The target was an acylphosphatase from a Gemmatimonadota bacterium, shown here as a chain that may be one domain of the full protein. Acylphosphatases are small enzymes that hydrolyse acylphosphates.

Target sequence: MSQGASAPETRRAFRVVGRVQGVGFRWWAFRHARELGLHGTVRNARDGSVELQVAGPPEAVERFRALMAAGPPGANVRGVEDLGAPDRPLPPTFEIVG

The site combined a helical patch rich in arginine and aromatic residues (F25, R26, W27, W28, F30, R31, R34) with two loops, G22 to G24 and P72 to G74, and the strand residues N44 and I96. It therefore offered greasy surface and positive charge side by side.

The binder was an 83-residue helical miniprotein.

Starting binder sequence: MESKIEYLEKVVEDLEELARRYRGDRRKSRIYRRLARFLRRELERHRDDPEKLMDIFGKHFDAIESSDEPEGLEYLEEFLRQQ

Structure prediction before any mutation:
């Protein structure tokens, strides 16, 4: 019996570059990830970027990427780098980890 | 096409929800509730100046985002005591 667990998930990591820290980007990402049913992590990186790792339905991951490219008001996103699949296990919820 | 004001209103709503979600943790619940009240007052006071509001909220985003850490909560408590 395979209810609720049979759909393959897409796993993606992104690096968001620009003026993206200090503007509530991680909170904004957390809110949207929850609305889209995604799990994973988000953190501020020391180089000023925001790094995200997400997993969930492919369509939701694609929509999440588009939201990250736009960013919250106050952010200035210069680019979203697709880093492929994360190389570490992802938590079962969406978490802000740094 | 979310405006800055609409975005900040949702931040306040998120804090109010966190206060309710953490009813079993009186310290966190009180901090989130008081911060939400403070930020809602700033929203009302400075509605015509979205850049100022982004600056005001911006001072607290890192602490809000790390409020599951003791240091984030301590920062918010000290700030709120001064208000």
């Amino acid at each position: 019996m395979s209810q609720g667990a049979s759909a393959p998930e897409t796993r993606r990591a992104f690096r968001v570059v620009g003026r993206v820290q200090g503007v509530g980007f991680r909170w904004w990402a957390f809110r949207h990830a929850r609305e889209l049913g995604l799990h994973g992590t988000v953190r501020n990186a020391r180089d000023g970027s925001v790094e995200l790792q997400v997993a969930g339905p492919p369509e939701a991951v694609e929509r999440f990427r588009a939201l990250m490219a736009a960013g919250p008001p106050g952010a200035n996103v210069r680019g979203v780098e697709d880093l492929g699949a994360p190389d570490r296990p992802l938590p079962p919820t969406f978490e802000i980890v740094g | 096409m979310e405006s800055k004001i609409e975005y900040l209103e949702k931040v306040v709503e998120d804090l109010e929800e966190l206060a309710r979600r953490y009813r079993g943790d009186r310290r966190k619940s009180r901090i989130y509730r008081r911060l939400a009240r403070f930020l809602r007052r700033e929203l009302e006071r400075h509605r015509d100046d979205p850049e100022k509001l982004m600056d005001i909220f911006g001072k607290h985003f890192d602490a809000i985002e790390s409020s599951d850490e003791p240091e984030g909560l301590e920062y918010l408590e000290e700030f709120l005591r001064q208000q």

In the starting model, binder helix 1 lay across the aromatic patch and the proline loop. Y7 hydrogen-bonded to the backbone of target V23 and G24 and sat against W28, P72 and P73, while D14 paired with target R31 and touched W27. K10 was close to R31, a residue of like charge. On helix 3, F61 covered target V23 and G24, D62 formed a salt bridge with R26, and E65 bound R26 by charge and the backbone of R26 and W27 by hydrogen bonds. The structures and the outcomes below were all computed; none was measured in an experiment. Each variant was built on the best design at that point, called the template.

The first variant combined K10Q, D14W and K52R. Predicted binding to the target under these swaps was greatly improved, and the variant became the template. K10 had sat near target R31 with the same charge; Q10 hydrogen-bonded to that arginine instead. D14 gave up its salt bridge with R31, and W14 lay against target W27, F30 and R34. Position 52, on helix 3, touched nothing on the target before or after. Y7 and V11 gained contact with W27, while L18 and I64 lost theirs. A large aromatic side chain probably suits this aromatic patch better than a small acid, although the three swaps were not separated.

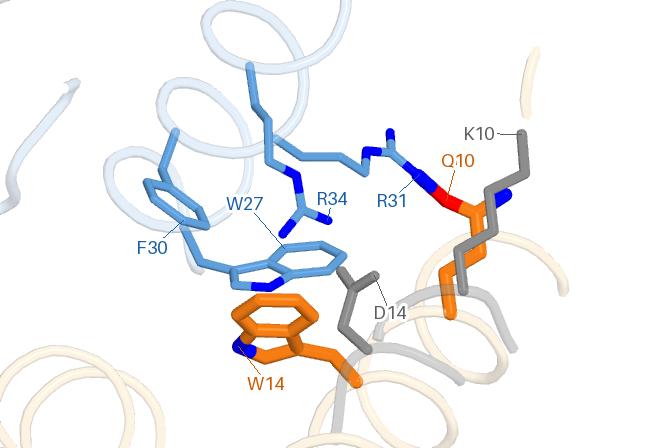
Binder swaps K10Q and D14W beside target W27, F30, R31 and R34, with old side chains in gray, new ones in orange and target residues in blue. These views use one predicted model apiece and draw its polar contacts as dashes; the text follows the consensus of the predictions, so the two can differ.

The next variant carried K4R, W14D and D62E. Put simply, these swaps were predicted to make the binder stick to the target much less tightly, and the template stood. In the template, K4 made only slight contact with target P73 and G74, W14 covered W27, F30 and R34, and D62 paired with R26. The variant's placement on the target could not be modelled reliably, so its new contacts cannot be read. Loss of the broad aromatic surface at position 14 may have contributed, since aspartate is small and charged.

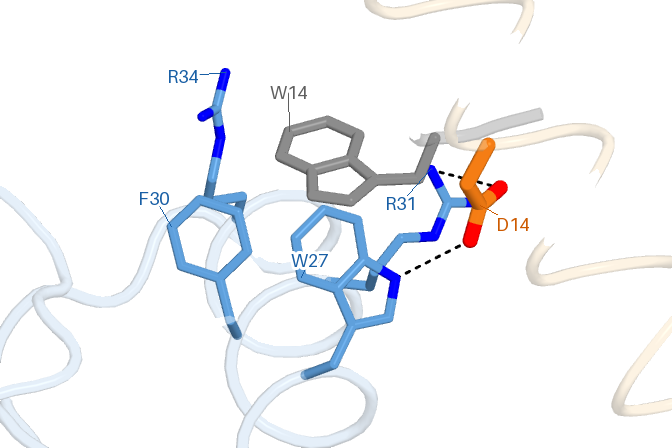
Binder swap W14D beside target W27, F30, R31 and R34.

K4R appeared again, now with W14Q and F61L. The variant was predicted to be a far weaker binder than the template, which was kept. W14 lay against target W27, F30 and R34, and F61 against the G22 to G24 loop. Again the model gave no dependable view of the new side chains. Both W14Q and F61L removed an aromatic ring from a greasy contact, which may have mattered, but the trial cannot divide the loss between them.

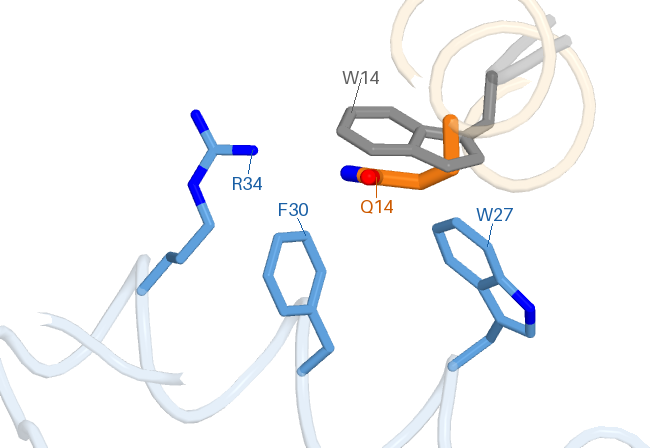
Binder swap W14Q beside target W27, F30 and R34.

K4R was then tested alone. Incorporating it was expected to reduce affinity, a plain loss rather than a large one, and K4 stayed. This residue, near the start of helix 1, had only grazed target P73 and G74; R4 rested more fully on P73. The charge was unchanged and the contact looked slightly better, so the contacts do not explain the result.

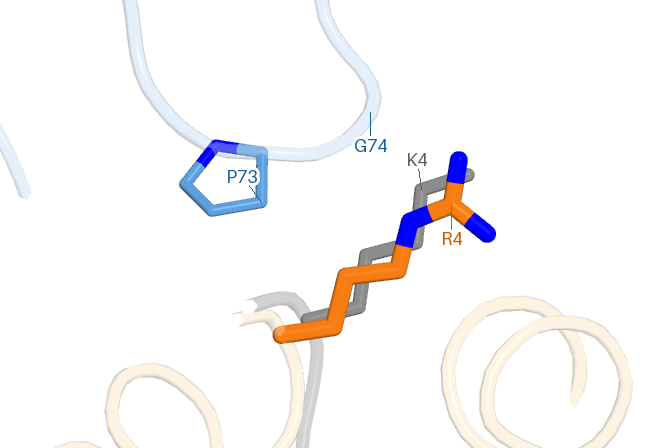
Binder swap K4R beside target P73 and G74.

The fifth variant joined E2K, K4N and Q10H. With these swaps the binder was predicted to hold the target much more loosely, and the template was unchanged. E2, in the loop before helix 1, had formed a salt bridge with target R31 and touched P73; Q10 had hydrogen-bonded to the same arginine. No reliable arrangement emerged for the variant. Lysine at position 2 would place positive charge near R31, a likely source of repulsion, though the other two swaps may share the blame.

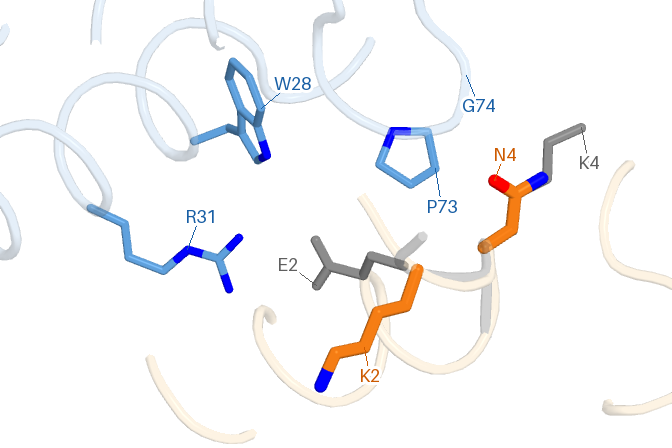
Binder swaps E2K and K4N, laid onto the template's pose, beside target W28, R31, P73 and G74.

F38Y was a single swap on helix 2. Predicted binding to the target was preserved, with no meaningful difference, and F38 remained in the template. Neither F38 nor Y38 had a steady contact with the target. Adding a hydroxyl group this far from the interface would be expected to matter little.

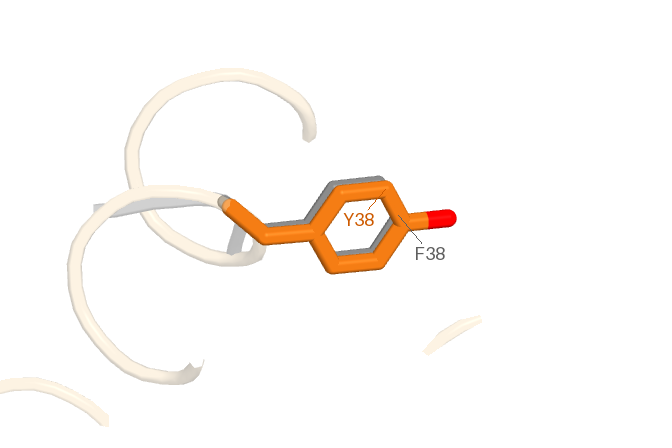
Binder swap F38Y, with no target residue close enough to be drawn.

The next variant brought together K4L, Y7R and D62K. Put simply, the modelled binder stuck to the target far less tightly, and the template was retained. Y7 had hydrogen-bonded to the backbone of target V23 and G24 while lying against W27, W28, P72 and P73, and D62 had paired with R26. The prediction did not settle on a usable position for the variant. Two of the swaps introduced positive charge at an arginine-rich site, and D62K in particular would replace attraction to R26 with repulsion.

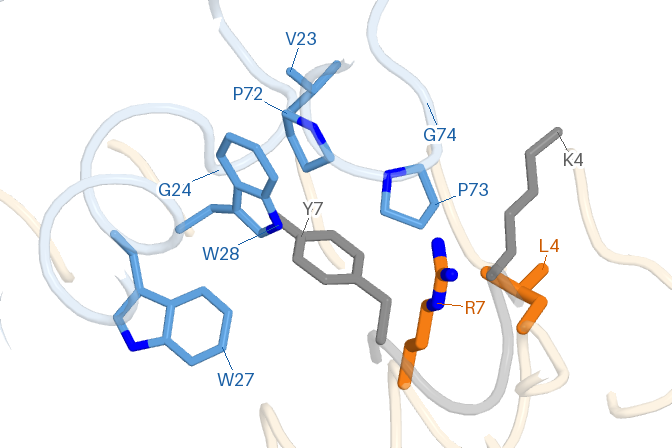
Binder swaps K4L and Y7R, laid onto the template's pose, beside target V23, G24, W27, W28, P72, P73 and G74.

V12I, W14D and F61H followed as a set. The variant was predicted to be a much weaker binder than the template, and none of the three was kept. V12 faced no target residue steadily, whereas W14 covered W27, F30 and R34 and F61 sat over G22, V23 and G24. The variant's own contacts were too uncertain to interpret. The likelier trouble lay at positions 14 and 61, where more polar side chains replaced greasy aromatic ones.

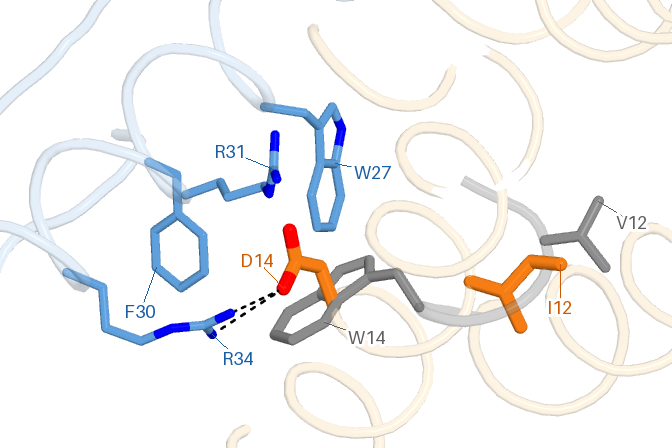
Binder swaps V12I and W14D beside target W27, F30, R31 and R34.

Another variant paired Q10D and W14Y with E65K. Incorporating them was expected to reduce affinity greatly, so the template held. E65, on helix 3, had formed a salt bridge with target R26, hydrogen-bonded to the backbone of R26 and W27, and touched G24. How the new side chains met the target could not be determined. E65K reversed the charge facing R26, a plausible cause of loss, but tyrosine at 14 is also smaller than tryptophan and its effect was not isolated.

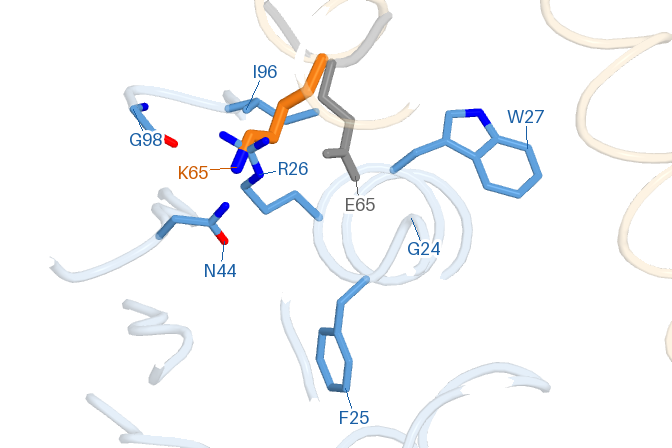
Binder swap E65K, laid onto the template's pose, beside target G24, F25, R26, W27, N44, I96 and G98.

S3Y, Y7F and E65Q were tried together. This binder was predicted to bind the target much more loosely, and the template did not change. S3 had made only slight contact with target P73. Y7 and E65 both supplied hydrogen bonds to the target's backbone, and E65 also paired with R26. The variant could not be placed with any assurance. Phenylalanine keeps the ring of Y7 but lacks its hydroxyl, and glutamine lacks the charge of E65, so lost polar contacts are a reasonable suspicion.

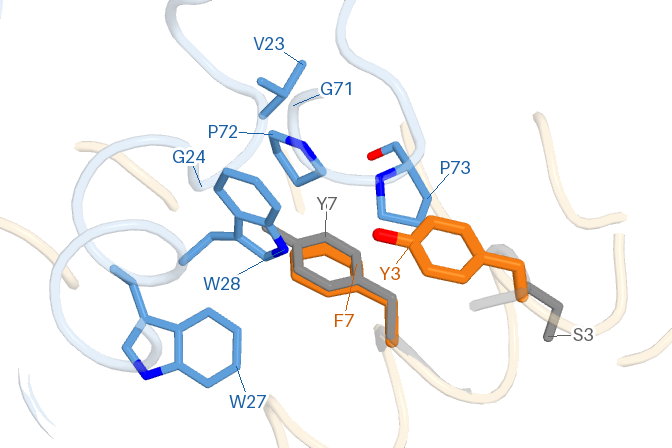
Binder swaps S3Y and Y7F, laid onto the template's pose, beside target V23, G24, W27, W28, G71, P72 and P73.

The following variant contained E2M, F38Y and E51D. Predicted binding to the target was improved, a plain gain, and all three swaps entered the template. E2 had paired with target R31 and touched P73; M2 kept the proline contact without the salt bridge. Positions 38 and 51 had no steady target contact before or after. A greasy side chain may suit the proline better than a charged one, and F38Y had been neutral alone, but E51D was never tested separately.

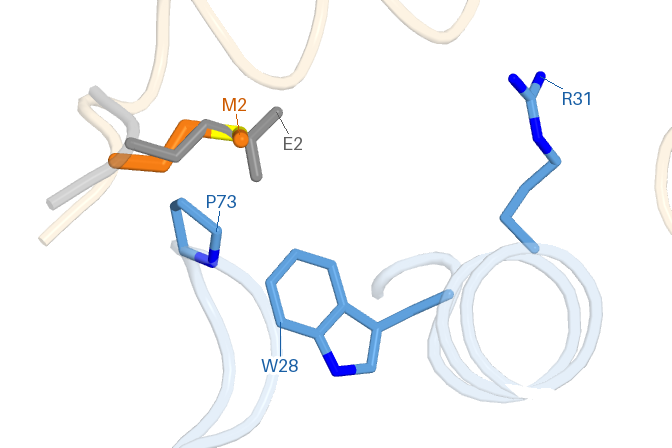
Binder swap E2M beside target W28, R31 and P73.

On this new template, K4R, F61Y and D62E were introduced at once. Put simply, they were predicted to make the binder stick to the target far less tightly, and the template was kept. K4 now rested on target P73, F61 covered G22, V23 and G24, and D62 paired with R26. The variant's interface was not resolved well enough to describe. F61Y adds a polar group to a greasy contact, while D62E keeps the charge but lengthens the side chain; either could have disturbed the fit.

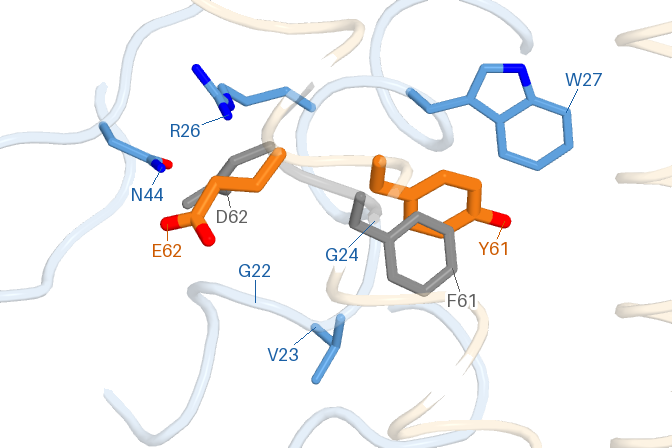
Binder swaps F61Y and D62E, laid onto the template's pose, beside target G22, V23, G24, R26, W27 and N44.

D68G was a single swap in a binder loop. The variant was predicted to be a stronger binder than the template, by a plain margin, and G68 was carried forward. Neither D68 nor G68 touched the target steadily. Elsewhere, M54 on helix 3 gained a contact with target V23. Glycine's flexibility may have let the binder settle slightly differently, but the contacts do not establish this.

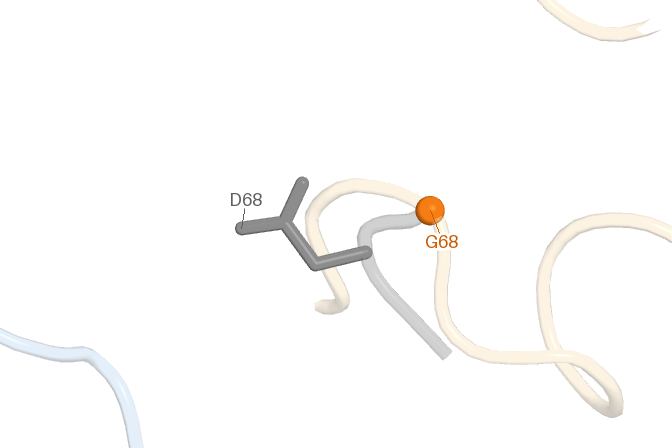
Binder swap D68G, with no target residue close enough to be drawn.

The next variant held Y7W, E17T and E65L. Incorporating them was expected to reduce affinity greatly, and the template was unaltered. W7 still covered target G24, W27, W28, P72 and P73 but lost the hydrogen bonds to the backbone of V23 and G24. L65 touched R26 and I96 but gave up the salt bridge and its backbone hydrogen bonds. E17 and T17 were both clear of the target. The shared theme was lost polar bonding, which greasy contact apparently did not replace.

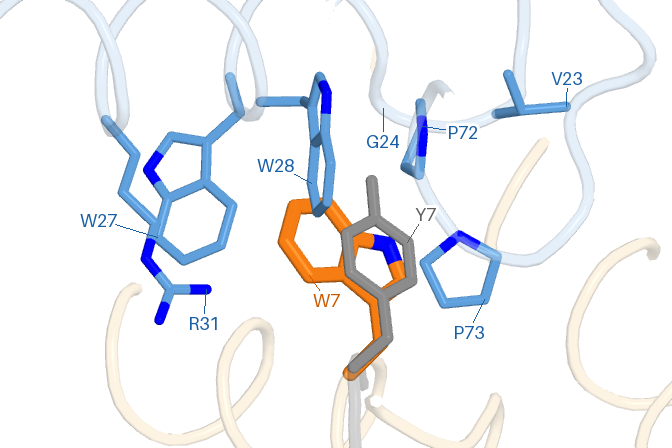
Binder swap Y7W beside target V23, G24, W27, W28, R31, P72 and P73.

M54E was tested by itself. The resulting binder was predicted to hold the target much more loosely, and M54 stayed. M54 had rested against target V23; E54 instead formed a salt bridge with R19 and touched G74, while M2 lost its contact with P73. The new charge pair evidently did not compensate in the model, perhaps because a greasy contact had been exchanged for a charged one.

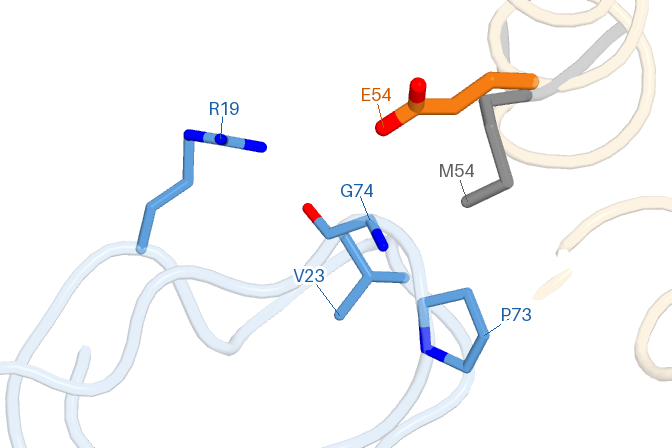
Binder swap M54E beside target R19, V23, P73 and G74.

K4T, V11I and E65D were combined next. Predicted binding to the target was severely impaired, and the template persisted. T4 made less contact with target P73 than K4 had, while I11 stayed against W27 much as V11 did. D65 kept the salt bridge with R26 but lost the backbone hydrogen bonds and the contacts with G24 and W27. Aspartate is shorter than glutamate by one carbon, so reach may matter here as well as charge, though K4T could also have contributed.

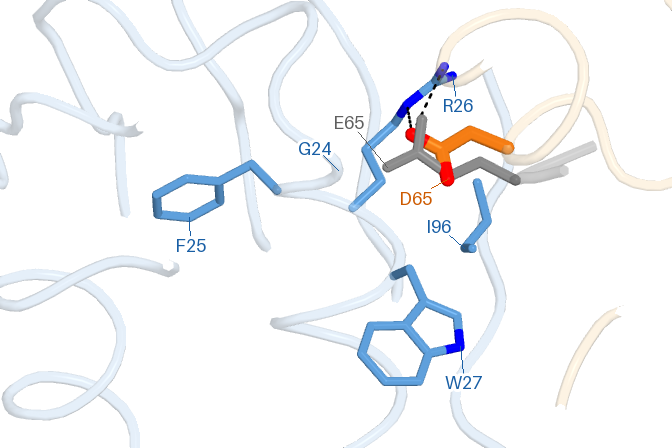
Binder swap E65D beside target G24, F25, R26, W27 and I96.

Q10Y was another single swap. Put simply, it was predicted to make this binder stick to the target far less tightly, and Q10 remained. In the current template, Q10 made only light contact with target W27 and R31. Y10 lay more fully against W27 and hydrogen-bonded to E35. Those contacts look favorable on paper and do not explain the loss; a bulkier side chain may have been hard to fit there.

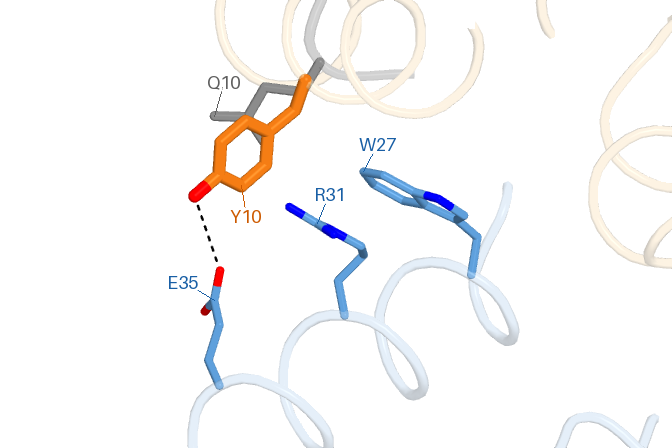
Binder swap Q10Y beside target W27, R31 and E35.

W14M, R21F and F61L made up the following variant. It was predicted to be a far weaker binder than the template, which was retained. W14 lay against target W27 and F30, R21 sat near the like-charged R34, and F61 covered V23 and G24. The model left the variant's contacts unsettled. R21F would remove a like-charge pairing, yet any benefit did not rescue the set; the loss of two aromatic rings is one possible reason.

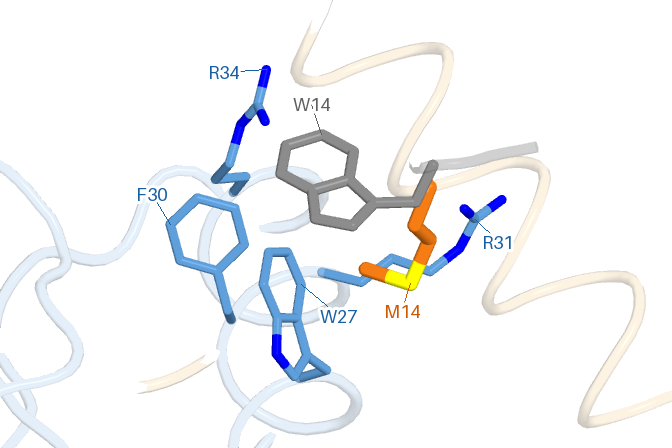
Binder swap W14M beside target W27, F30, R31 and R34.

The last variant combined W14Y, G58N and E65V. Incorporating these swaps was expected to reduce affinity greatly, and the template stood unchanged. W14 had covered target W27 and F30, G58 had come only lightly near G22, and E65 had bound R26 and the backbone of F25, R26 and W27. The new contacts could not be assigned with confidence. Valine can offer neither the charge nor the hydrogen bonds of E65, a probable weakness, although the three effects remain mixed.

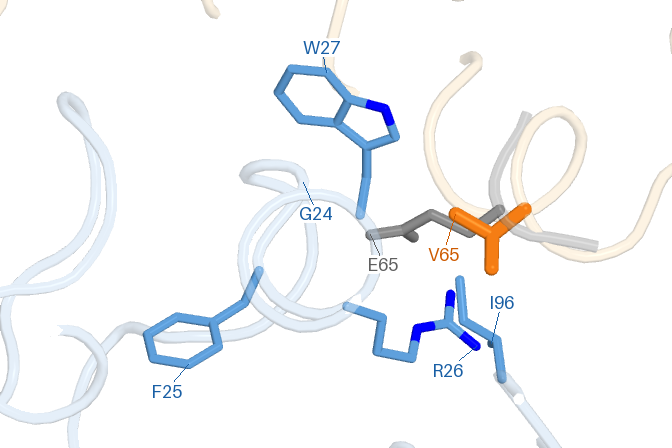
Binder swap E65V, laid onto the template's pose, beside target G24, F25, R26, W27 and I96.

The best design overall was therefore the template reached with D68G. It carried E2M, K10Q, D14W, F38Y, E51D, K52R and D68G, and was predicted to bind far better than the starting design.

Final binder sequence: MMSKIEYLEQVVEWLEELARRYRGDRRKSRIYRRLARYLRRELERHRDDPDRLMDIFGKHFDAIESSGEPEGLEYLEEFLRQQ

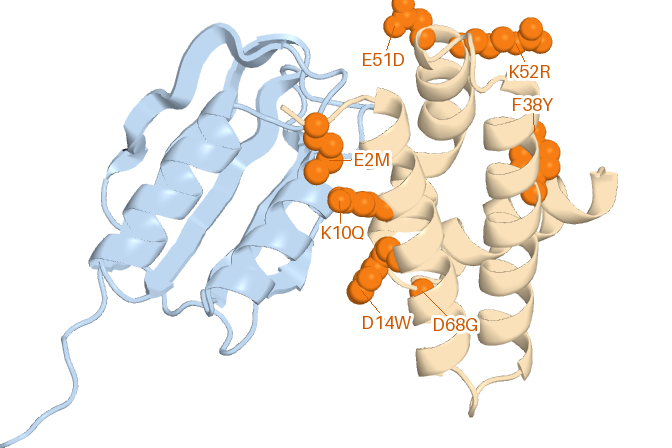
The whole final complex, with the target in pale blue, the binder in pale orange and the side chains that differ from the start as orange spheres.

Taken together, the predictions favor a binder that meets this target with both greasy surface and well-placed acids. Position 14 appears to want tryptophan against target W27 and F30: aspartate, glutamine, tyrosine and methionine all appeared in losing variants, though always with other swaps. Position 7 favors tyrosine, which joins aromatic contact to hydrogen bonds with the backbone of V23 and G24; arginine, phenylalanine and tryptophan fared badly there, again in company. Phenylalanine at 61 suits the V23 and G24 loop, and its replacements by leucine, histidine and tyrosine carry the same caveat.

Near target R26, the predictions favor glutamate at 65 and aspartate at 62. Lysine, glutamine, leucine, valine and even aspartate at 65 came with large losses, as did glutamate and lysine at 62, so both charge and length may count, but no swap at either position was tested alone. The single swaps give firmer guidance: keep methionine rather than glutamate at 54, glutamine rather than tyrosine at 10, and lysine rather than arginine at 4. Methionine at 2, against P73, came with a gain that was shared with other swaps.

What to avoid, on these predictions, is added positive charge facing the target's arginines, loss of the aromatic side chains at 7, 14 and 61, and the assumption that a new contact is always a gain. Q10Y and M54E both made new bonds and were still predicted to bind much less well, while D68G helped without touching the target at all.